# Mutating a minibinder against a HipA family kinase

The target is a HipA family kinase from Alphaproteobacteria: MGERAEVESYLRAISVEAKSCELNDSGSVDCAYFCRCDDGSDYAVKNSDRNASLPHQEWFCTRLGELAGLVSPAIRIVRVDGRECFGSRWESGIETGTNNQNGWWTRAKTGEIDFSLLAPTLSRILAFDLFVHNVDRHLANYLVVKQRSGHAILAFDYSQAWIWNGLPPPPLPLGQQTNTVIALKILRRLFGEFIQFNEASLVCQKLRSIKISSIEAIILEHPSIWLTNQQKDGILTWWNSVERDQRLSQVEEGIKNGSYL

The starting minibinder, our first lead: MTKQAKENIQEMMFKILQLVENNPEPPPEEVIKIFEEYKEKLKDYPDVVKSIDKLIELAKKGMIDEILMYFLMVMYGFITN

The predicted pose of the binder on its target:
């Protein structure tokens, strides 16, 4: 574990206090806020008002994705008026794709962003989204980060991933009318076949190797009130099950033979 | 914007994508027919109507990729806000 990862682990254990928040009324019933916090950073904040498991789901999927090799914005426990909420830190260099008139996919089509450099990461994100049954990966649920050598793309926003819908997860493949499938079909039309099996398979291999003690550790990172004991026990039981291993094989096979859509 | 209006925008998207899946170069009149149907359903939302009118102009020119790129921008702007 590098020095940065050790610092981020320590910081995740310490909540930050929101000093001011603006409700982001972008039509989400899950209520997202944009908050300036006492650490000097800005956070996209989600609470449990309309979905009791939403903070757990965002935390769990983000942390699980990081163990699977995805890069995400840093997450913190953000206190808003005495309530512990999920916070995703708004990092320097993030370009806002959700509210601009020229989304990252248009910039990639014109060559401003080199789509070929995004394809490995998009392939990894697909494998992870299939595993967690994320039906809402529309193109605005990516963050674009300007880097010295070009642009990077990050996934965020797991509010519609499976875990809060109970166990077992819905079967693969994802439904054809889901935003995830729609977005992938649009990207395929615009850029051709771009999914790289080797990158997707690496995510599945990493997920398969995660020990149940790591899953327990992720759950213990966040407030216990975000998740009932019954839900926690269900997650741990499923992680040890053959159904989890079968799902990972289904993800790999679907991507390998193109049946993931 | 009401939930029904957001659902109408999403339904319009699905119909366009189904049409393009079945025929990558769909006749412009079939694309326009779908946009006109939803323009009527969404007539109480002038900004949406203005955006659909732009989509219709692209359809008349056979510019399917541009429709998809602009459509994503329109959808995300109205549905997520």
């Amino acid at each position: 574990m590098g020095e940065r990862a050790e610092v981020e682990s320590y910081l995740r254990a310490i909540s930050v206090e929101a000093k001011s928040c603006e409700l982001n009324d972008s039509g989400s019933v899950d209520c997202a806020y944009f908050c300036r916090c006492d650490d000097g950073s800005d956070y996209a904040v989600k609470n449990s008002d309309r979905n009791a498991s939403l903070p757990h789901q965002e935390w769990f999927c983000t942390r699980l994705g990081e163990l699977a090799g995805l890069v995400s914005p840093a997450i913190r426990i953000v206190r808003v008026d005495g309530r512990e909420c999920f916070g995703s830190r708004w990092e320097s260099g993030i370009e806002t794709g959700t509210n601009n008139q020229n989304g990252w996919w248009t910039r990639a089509k014109t060559g401003e962003i080199d789509f070929s450099l995004l394809a490995p990461t998009l392939s990894r994100i697909l494998a992870f989204d299939l595993f967690v049954h994320n039906v809402d990966r529309h193109l605005a649920n990516y963050l674009v980060v300007k880097q010295r050598s070009g642009h990077a793309i990050l996934a965020f926003d797991y509010s519609q991933a499976w875990i809060w819908n109970g166990l077992p997860p819905p079967p693969l493949p994802l439904g054809q009318q889901t935003n995830t499938v729609i977005a992938l079909k649009i990207l395929r039309r615009l850029f051709g076949e771009f999914i790289q099996f080797n990158e997707a398979s690496l995510v599945c291999q990493k997920l398969r190797s995660i020990k149940i003690s790591s899953i327990e550790a992720i759950i213990l990172e966040h407030p216990s009130i975000w998740l009932t004991n019954q839900q926690k026990d269900g997650i741990l039981t499923w992680w040890n099950s053959v159904e989890r291993d079968q799902r990972l094989s289904q993800v790999e096979e679907g991507i390998k033979n193109g049946s993931y859509l | 914007m009401t939930k029904q209006a957001k659902e109408n925008i999403q339904e319009m998207m699905f119909k366009i994508l189904q049409l393009v899946e079945n025929n990558p170069e769909p006749p412009p009149e079939e694309v326009i027919k779908i946009f006109e149907e939803y323009k009527e359903k969404l007539k109480d939302y002038p900004d949406v109507v203005k955006s659909i009118d732009k989509l219709i102009e692209l359809a008349k020119k056979g510019m399917i990729d541009e429709i998809l790129m602009y459509f994503l921008m329109v959808m995300y702007g109205f549905i997520t806000n």

All structures and binding changes here come from computational prediction, not measurement.

## Round 1: N81S

Problem: The binder's last residue, Asn81, grazes the target's Asp25, Ser26 and Gly27. What does N81S do to the predicted strength of the complex?

Solution: Nothing notable, so the current lead stays. Serine brushes only Gly27, and such a light touch probably contributes little with either side chain.

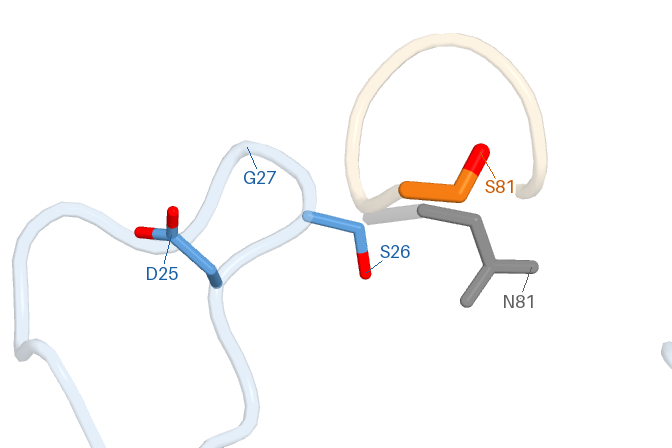
N81S beside target Asp25, Ser26 and Gly27, with the old side chain gray, the new one orange and target residues blue. Throughout, dashed lines are the polar contacts of just the one model drawn; only those that persist from model to model count as bonds in the text.

## Round 2: T80I

Problem: Thr80, in the binder's helix 4, shares a backbone-to-backbone hydrogen bond with target Gly27. What is the expected binding outcome of T80I?

Solution: Probably unchanged binding, and Thr80 stays. Isoleucine rests against target His138 instead. Other contacts form and break across the interface, so gains may offset losses.

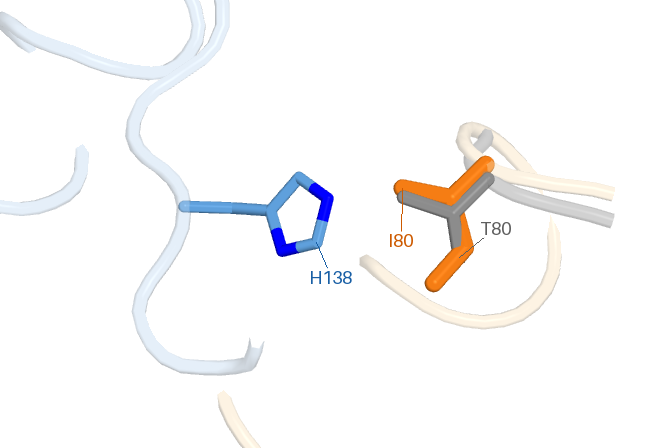
T80I near target His138, with the old binder overlaid on the new pose.

## Round 3: Y76R

Problem: Tyr76, in binder helix 4, lies against target Trp105, His138, Leu139 and Ala140, and hydrogen-bonds to the Leu139 backbone. Is Y76R predicted to be a poorer binder than the current lead?

Solution: No, an equivalent one, and it is not kept. Arginine touches and hydrogen-bonds to His138, while binder Met73 shifts from target Gln101 to Thr98, Asn99 and Asn100. These contacts may compensate for losing the ring.

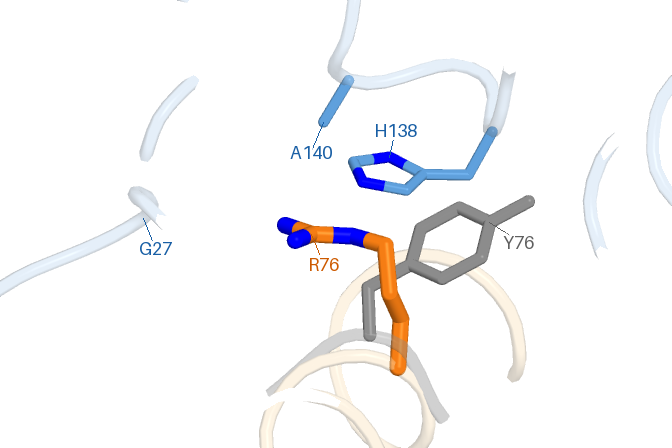
Y76R with target Gly27, His138 and Ala140, the old binder overlaid on the new pose.

## Round 4: L17R

Problem: Leu17, in binder helix 1, nestles against target Ile182 and Ile186. Might you tell me whether L17R makes a weaker binder?

Solution: Yes, far weaker in the prediction, so the lead stands. The model cannot place this variant reliably, leaving no contacts to interpret. A long, charged side chain plausibly fits badly against two hydrophobic isoleucines.

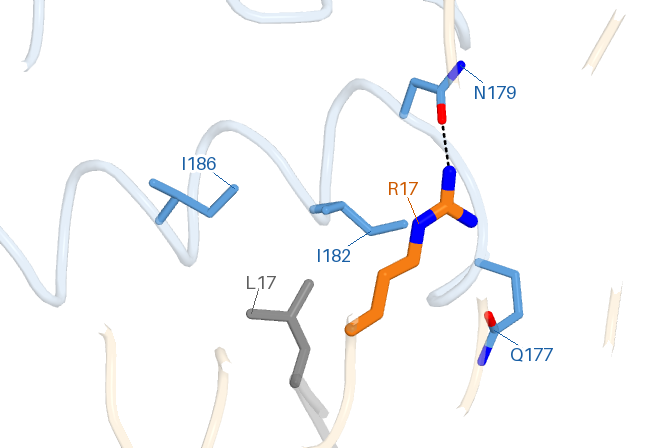
L17R with target Gln177, Asn179, Ile182 and Ile186.

## Round 5: E21K

Problem: Glu21, in binder helix 1, lies along target Lys185 and forms a salt bridge with it. A basic question: what does E21K do to predicted affinity?

Solution: It reduces it, and Glu21 stays. Lysine finds no lasting partner, and new contacts between binder Met73 and target Asn100 do not make up the difference. The likely cause is charge reversal, which removes an attraction and puts two positive groups near each other.

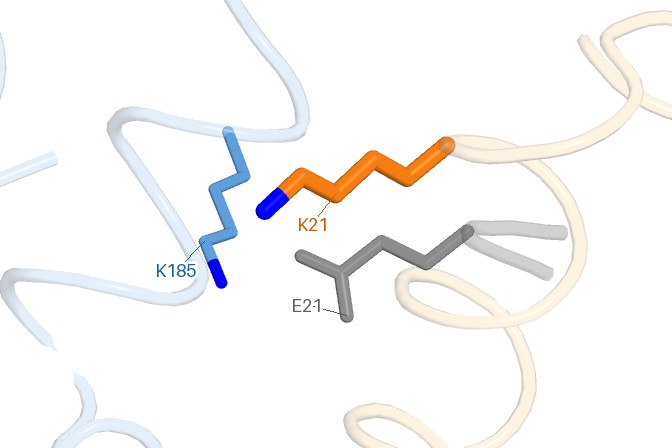
E21K beside target Lys185.

## Round 6: Y76W

Problem: Return to binder Tyr76, set against target Trp105, His138, Leu139 and Ala140. What does Y76W do to the modelled strength of the complex?

Solution: Nothing notable, so tyrosine remains. Tryptophan keeps His138 and exchanges the other partners for target Ile182 and Ala183. The larger ring seems to trade one patch for another of similar value.

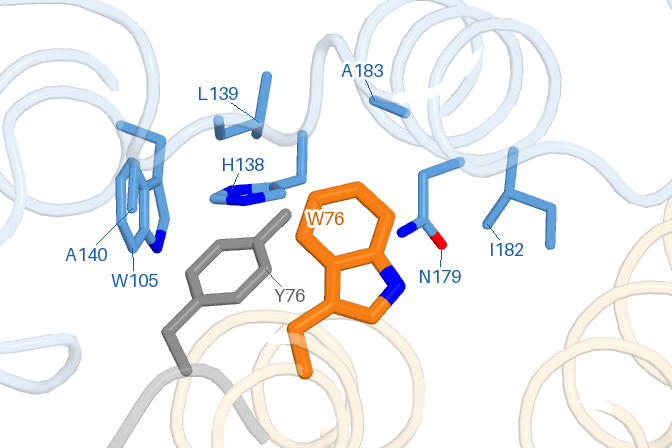
Y76W among target Trp105, His138, Leu139, Ala140, Asn179, Ile182 and Ala183.

## Round 7: M69Q

Problem: Met69, in binder helix 4, touches target Trp105, Lys109 and Leu190. What binding outcome should we expect from M69Q?

Solution: Probably no change, and the lead is retained. The more polar glutamine keeps only Leu190. Meanwhile binder Phe71 reaches target Ile186 and binder Tyr76 reaches target Asn179, perhaps balancing the loss.

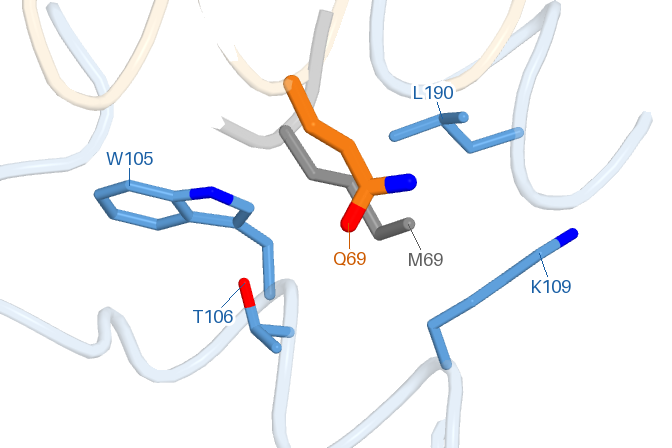
M69Q with target Trp105, Thr106, Lys109 and Leu190.

## Round 8: E25M

Problem: Glu25, in a binder loop, forms a salt bridge with target Arg189. Is E25M a poorer binder than the current lead?

Solution: No, it is predicted to be equivalent, and Glu25 stays. Methionine only skims Arg189, so this bridge appears dispensable, possibly because binder Asp65 also pairs with that arginine.

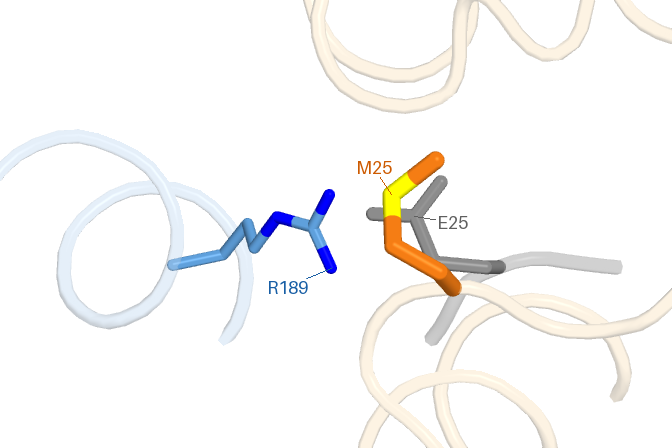
E25M beside target Arg189.

## Round 9: P24E

Problem: Next door in the binder loop, Pro24 hydrogen-bonds through its backbone to target Arg189. I wonder whether P24E weakens binding: does it?

Solution: Predicted binding is not weaker, just equivalent, and proline stays. Glutamate makes the same backbone bond, which suggests that the side chain matters little to this contact.

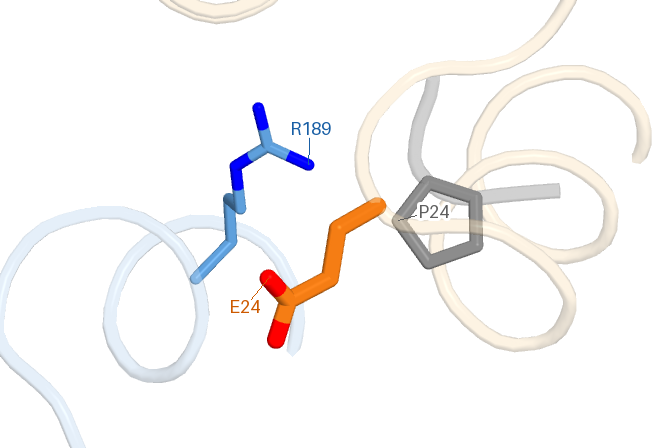
P24E beside target Arg189.

## Round 10: L17V

Problem: Consider binder Leu17 again, against target Ile182 and Ile186. What does L17V do to predicted affinity?

Solution: It raises it, and this variant becomes the current lead. Valine contacts target Lys185 and Ile186. Binder Gln10 also gains a hydrogen bond to the backbone of target Gln177, and binder Tyr76 meets target Asn179. Unlike arginine, valine preserves the hydrophobic character, and being shorter than leucine may let helix 1 settle better.

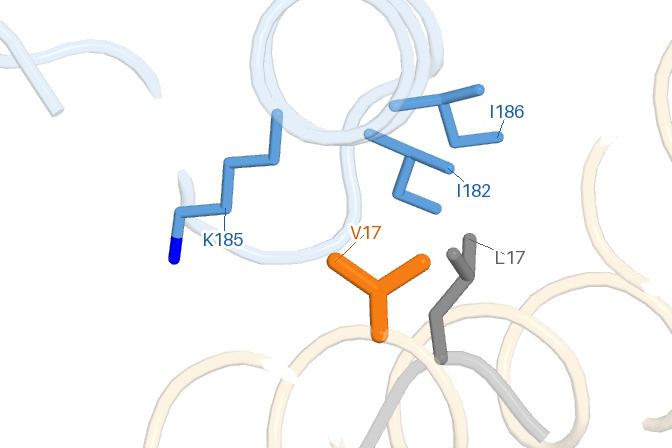
L17V with target Ile182, Lys185 and Ile186.

## Round 11: L68S

Problem: In the lead, now carrying Val17, Leu68 of helix 4 presses against target Ile186 and Arg189. What does L68S do to the computed strength of the complex?

Solution: It weakens it, so Leu68 stays. Serine scarcely reaches target Ile186, Arg189 and Leu190, while binder Tyr76 and Thr80 lose their contacts with target Asn179 and His138, respectively. A small polar group probably leaves a gap where leucine covers hydrophobic surface.

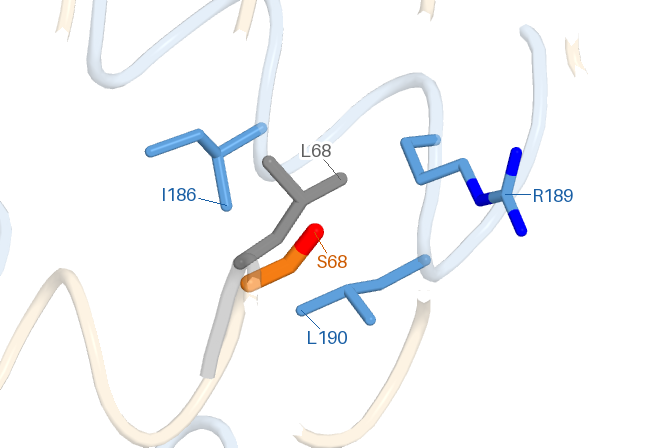
L68S with target Ile186, Arg189 and Leu190.

## Round 12: F14V

Problem: Phe14, in helix 1 of the current lead, lies against target Gln176, Gln177 and Ile182. What is the expected outcome of F14V?

Solution: Probably unchanged binding, and the mutation is not carried forward. Valine still reaches Gln177 and Ile182, so a smaller hydrophobic group seems sufficient here.

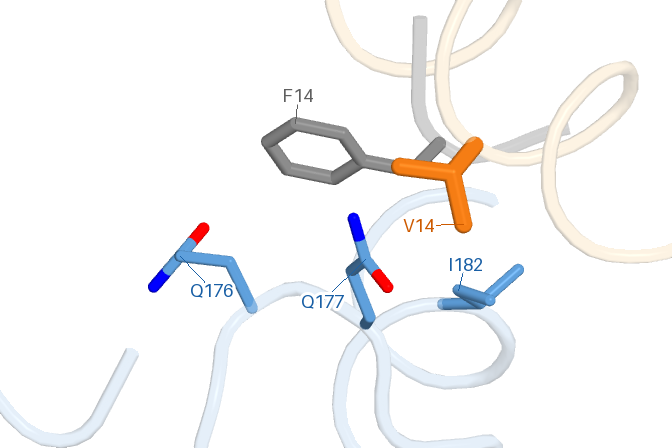
F14V with target Gln176, Gln177 and Ile182.

## Round 13: D65M

Problem: Asp65, in helix 4 of the current lead, forms salt bridges with target Lys109 and Arg189 and touches Leu190. Is D65M a poorer binder?

Solution: Yes, it is predicted to be poorer, and Asp65 stays. Methionine lies against Arg189 and Leu190 but cannot form salt bridges, and binder Gln10 loses its bond to target Gln177. Nonpolar contact apparently cannot replace a negative charge between two positive ones.

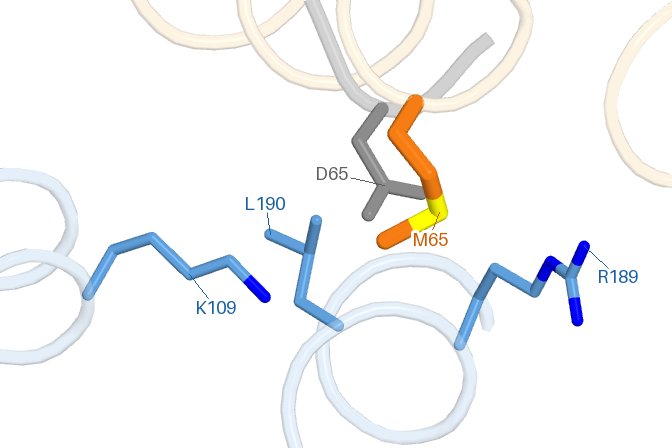
D65M with target Lys109, Arg189 and Leu190.

## Round 14: D65F

Problem: Stay with binder Asp65 and its bridges to target Lys109 and Arg189. Could you tell me whether D65F makes a weaker binder?

Solution: Yes, predicted binding is far weaker, and the lead is unchanged. No dependable bound arrangement emerges, so contacts cannot explain the result. Phenylalanine removes the charge as methionine does, and its rigid ring may also be harder to accommodate.

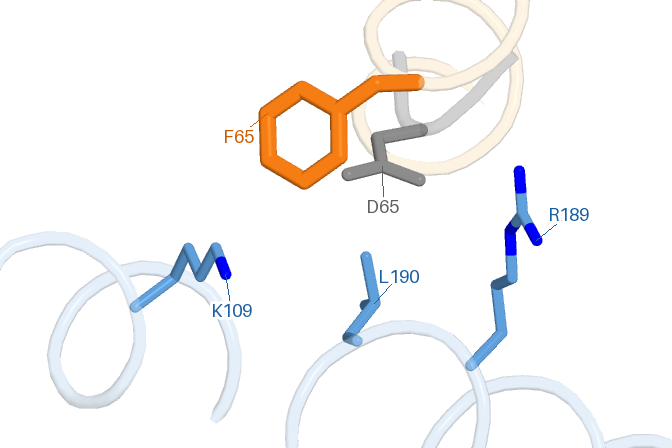
D65F with target Lys109, Arg189 and Leu190.

## Round 15: M73D

Problem: Met73, in binder helix 4, makes only glancing contact with target Asn99, Asn100 and Trp105. Simply put, what does M73D do to predicted affinity?

Solution: It raises it greatly, and Asp73 joins Val17 in the current lead. Aspartate forms a hydrogen bond with Trp105, whose ring NH is a natural donor for a carboxylate. Replacing a loosely placed hydrophobic chain with a directed polar contact probably accounts for the gain.

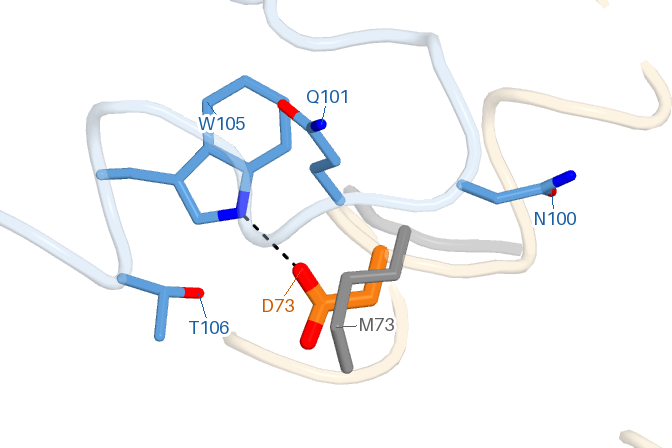
M73D with target Asn100, Gln101, Trp105 and Thr106.

## Round 16: N81Q

Problem: The binder's terminal Asn81 now just brushes target Ser26. What does N81Q do to the predicted strength of the complex?

Solution: Nothing notable, and asparagine stays. Glutamine holds no persistent contact. As with serine, the tip of the chain seems to matter little.

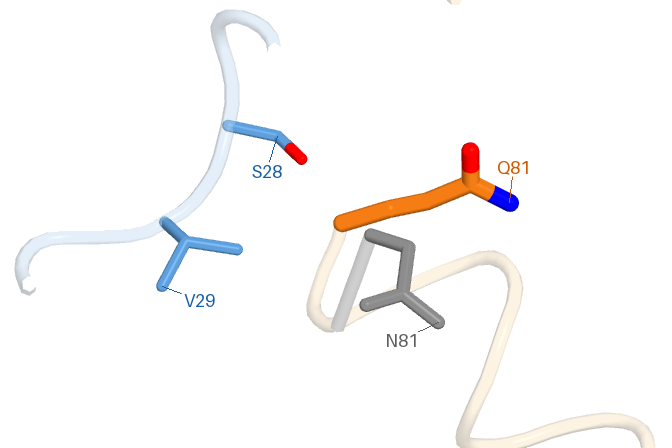
N81Q with target Ser28 and Val29.

## Round 17: Y76F

Problem: In the current lead, Tyr76 rests against target His138 and Asn179. What is the expected binding outcome of Y76F?

Solution: Probably improved binding, and this variant becomes the lead. Phenylalanine keeps both partners and adds target Ile182. Tyrosine's hydroxyl makes no hydrogen bond to the target in the preceding lead, so removing it may ease burial of the ring. Arginine and tryptophan bring no gain here, though their rounds use the starting design, which limits the comparison.

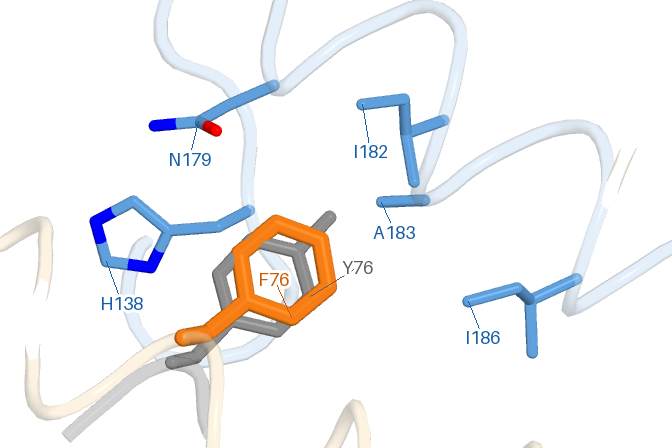
Y76F with target His138, Asn179, Ile182, Ala183 and Ile186.

## L17V, M73D and Y76F together

The best design overall carries these three mutations and is predicted to bind far better than the start, with a confidently modelled interface.

Its sequence: MTKQAKENIQEMMFKIVQLVENNPEPPPEEVIKIFEEYKEKLKDYPDVVKSIDKLIELAKKGMIDEILMYFLDVMFGFITN

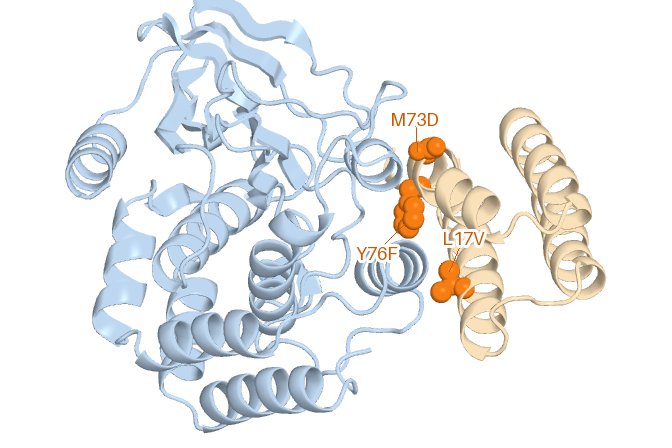
The final complex, with the target pale blue, the binder pale orange and the side chains changed by L17V, M73D and Y76F as orange spheres.

What, then, does this target want? The predictions favor hydrophobic side chains against the target helix bearing Ile182 and Ile186: a compact valine at binder position 17, leucine at 68 and phenylalanine at 76. Binder Phe71 and Leu72 also cover Ile186, although no round tests them.

Around that core, the predictions favor acidic residues. Binder Glu21 pairs with target Lys185 and Arg188, binder Asp65 pairs with target Arg189, and binder Asp73 hydrogen-bonds to target Trp105. Binder positions 14, 24, 25, 69, 80 and 81 tolerate the mutations tried.

For the best predicted binding, avoid a positive charge at binder position 17 or 21, a small polar residue at 68, and a hydrophobic replacement for Asp65, especially a bulky ring.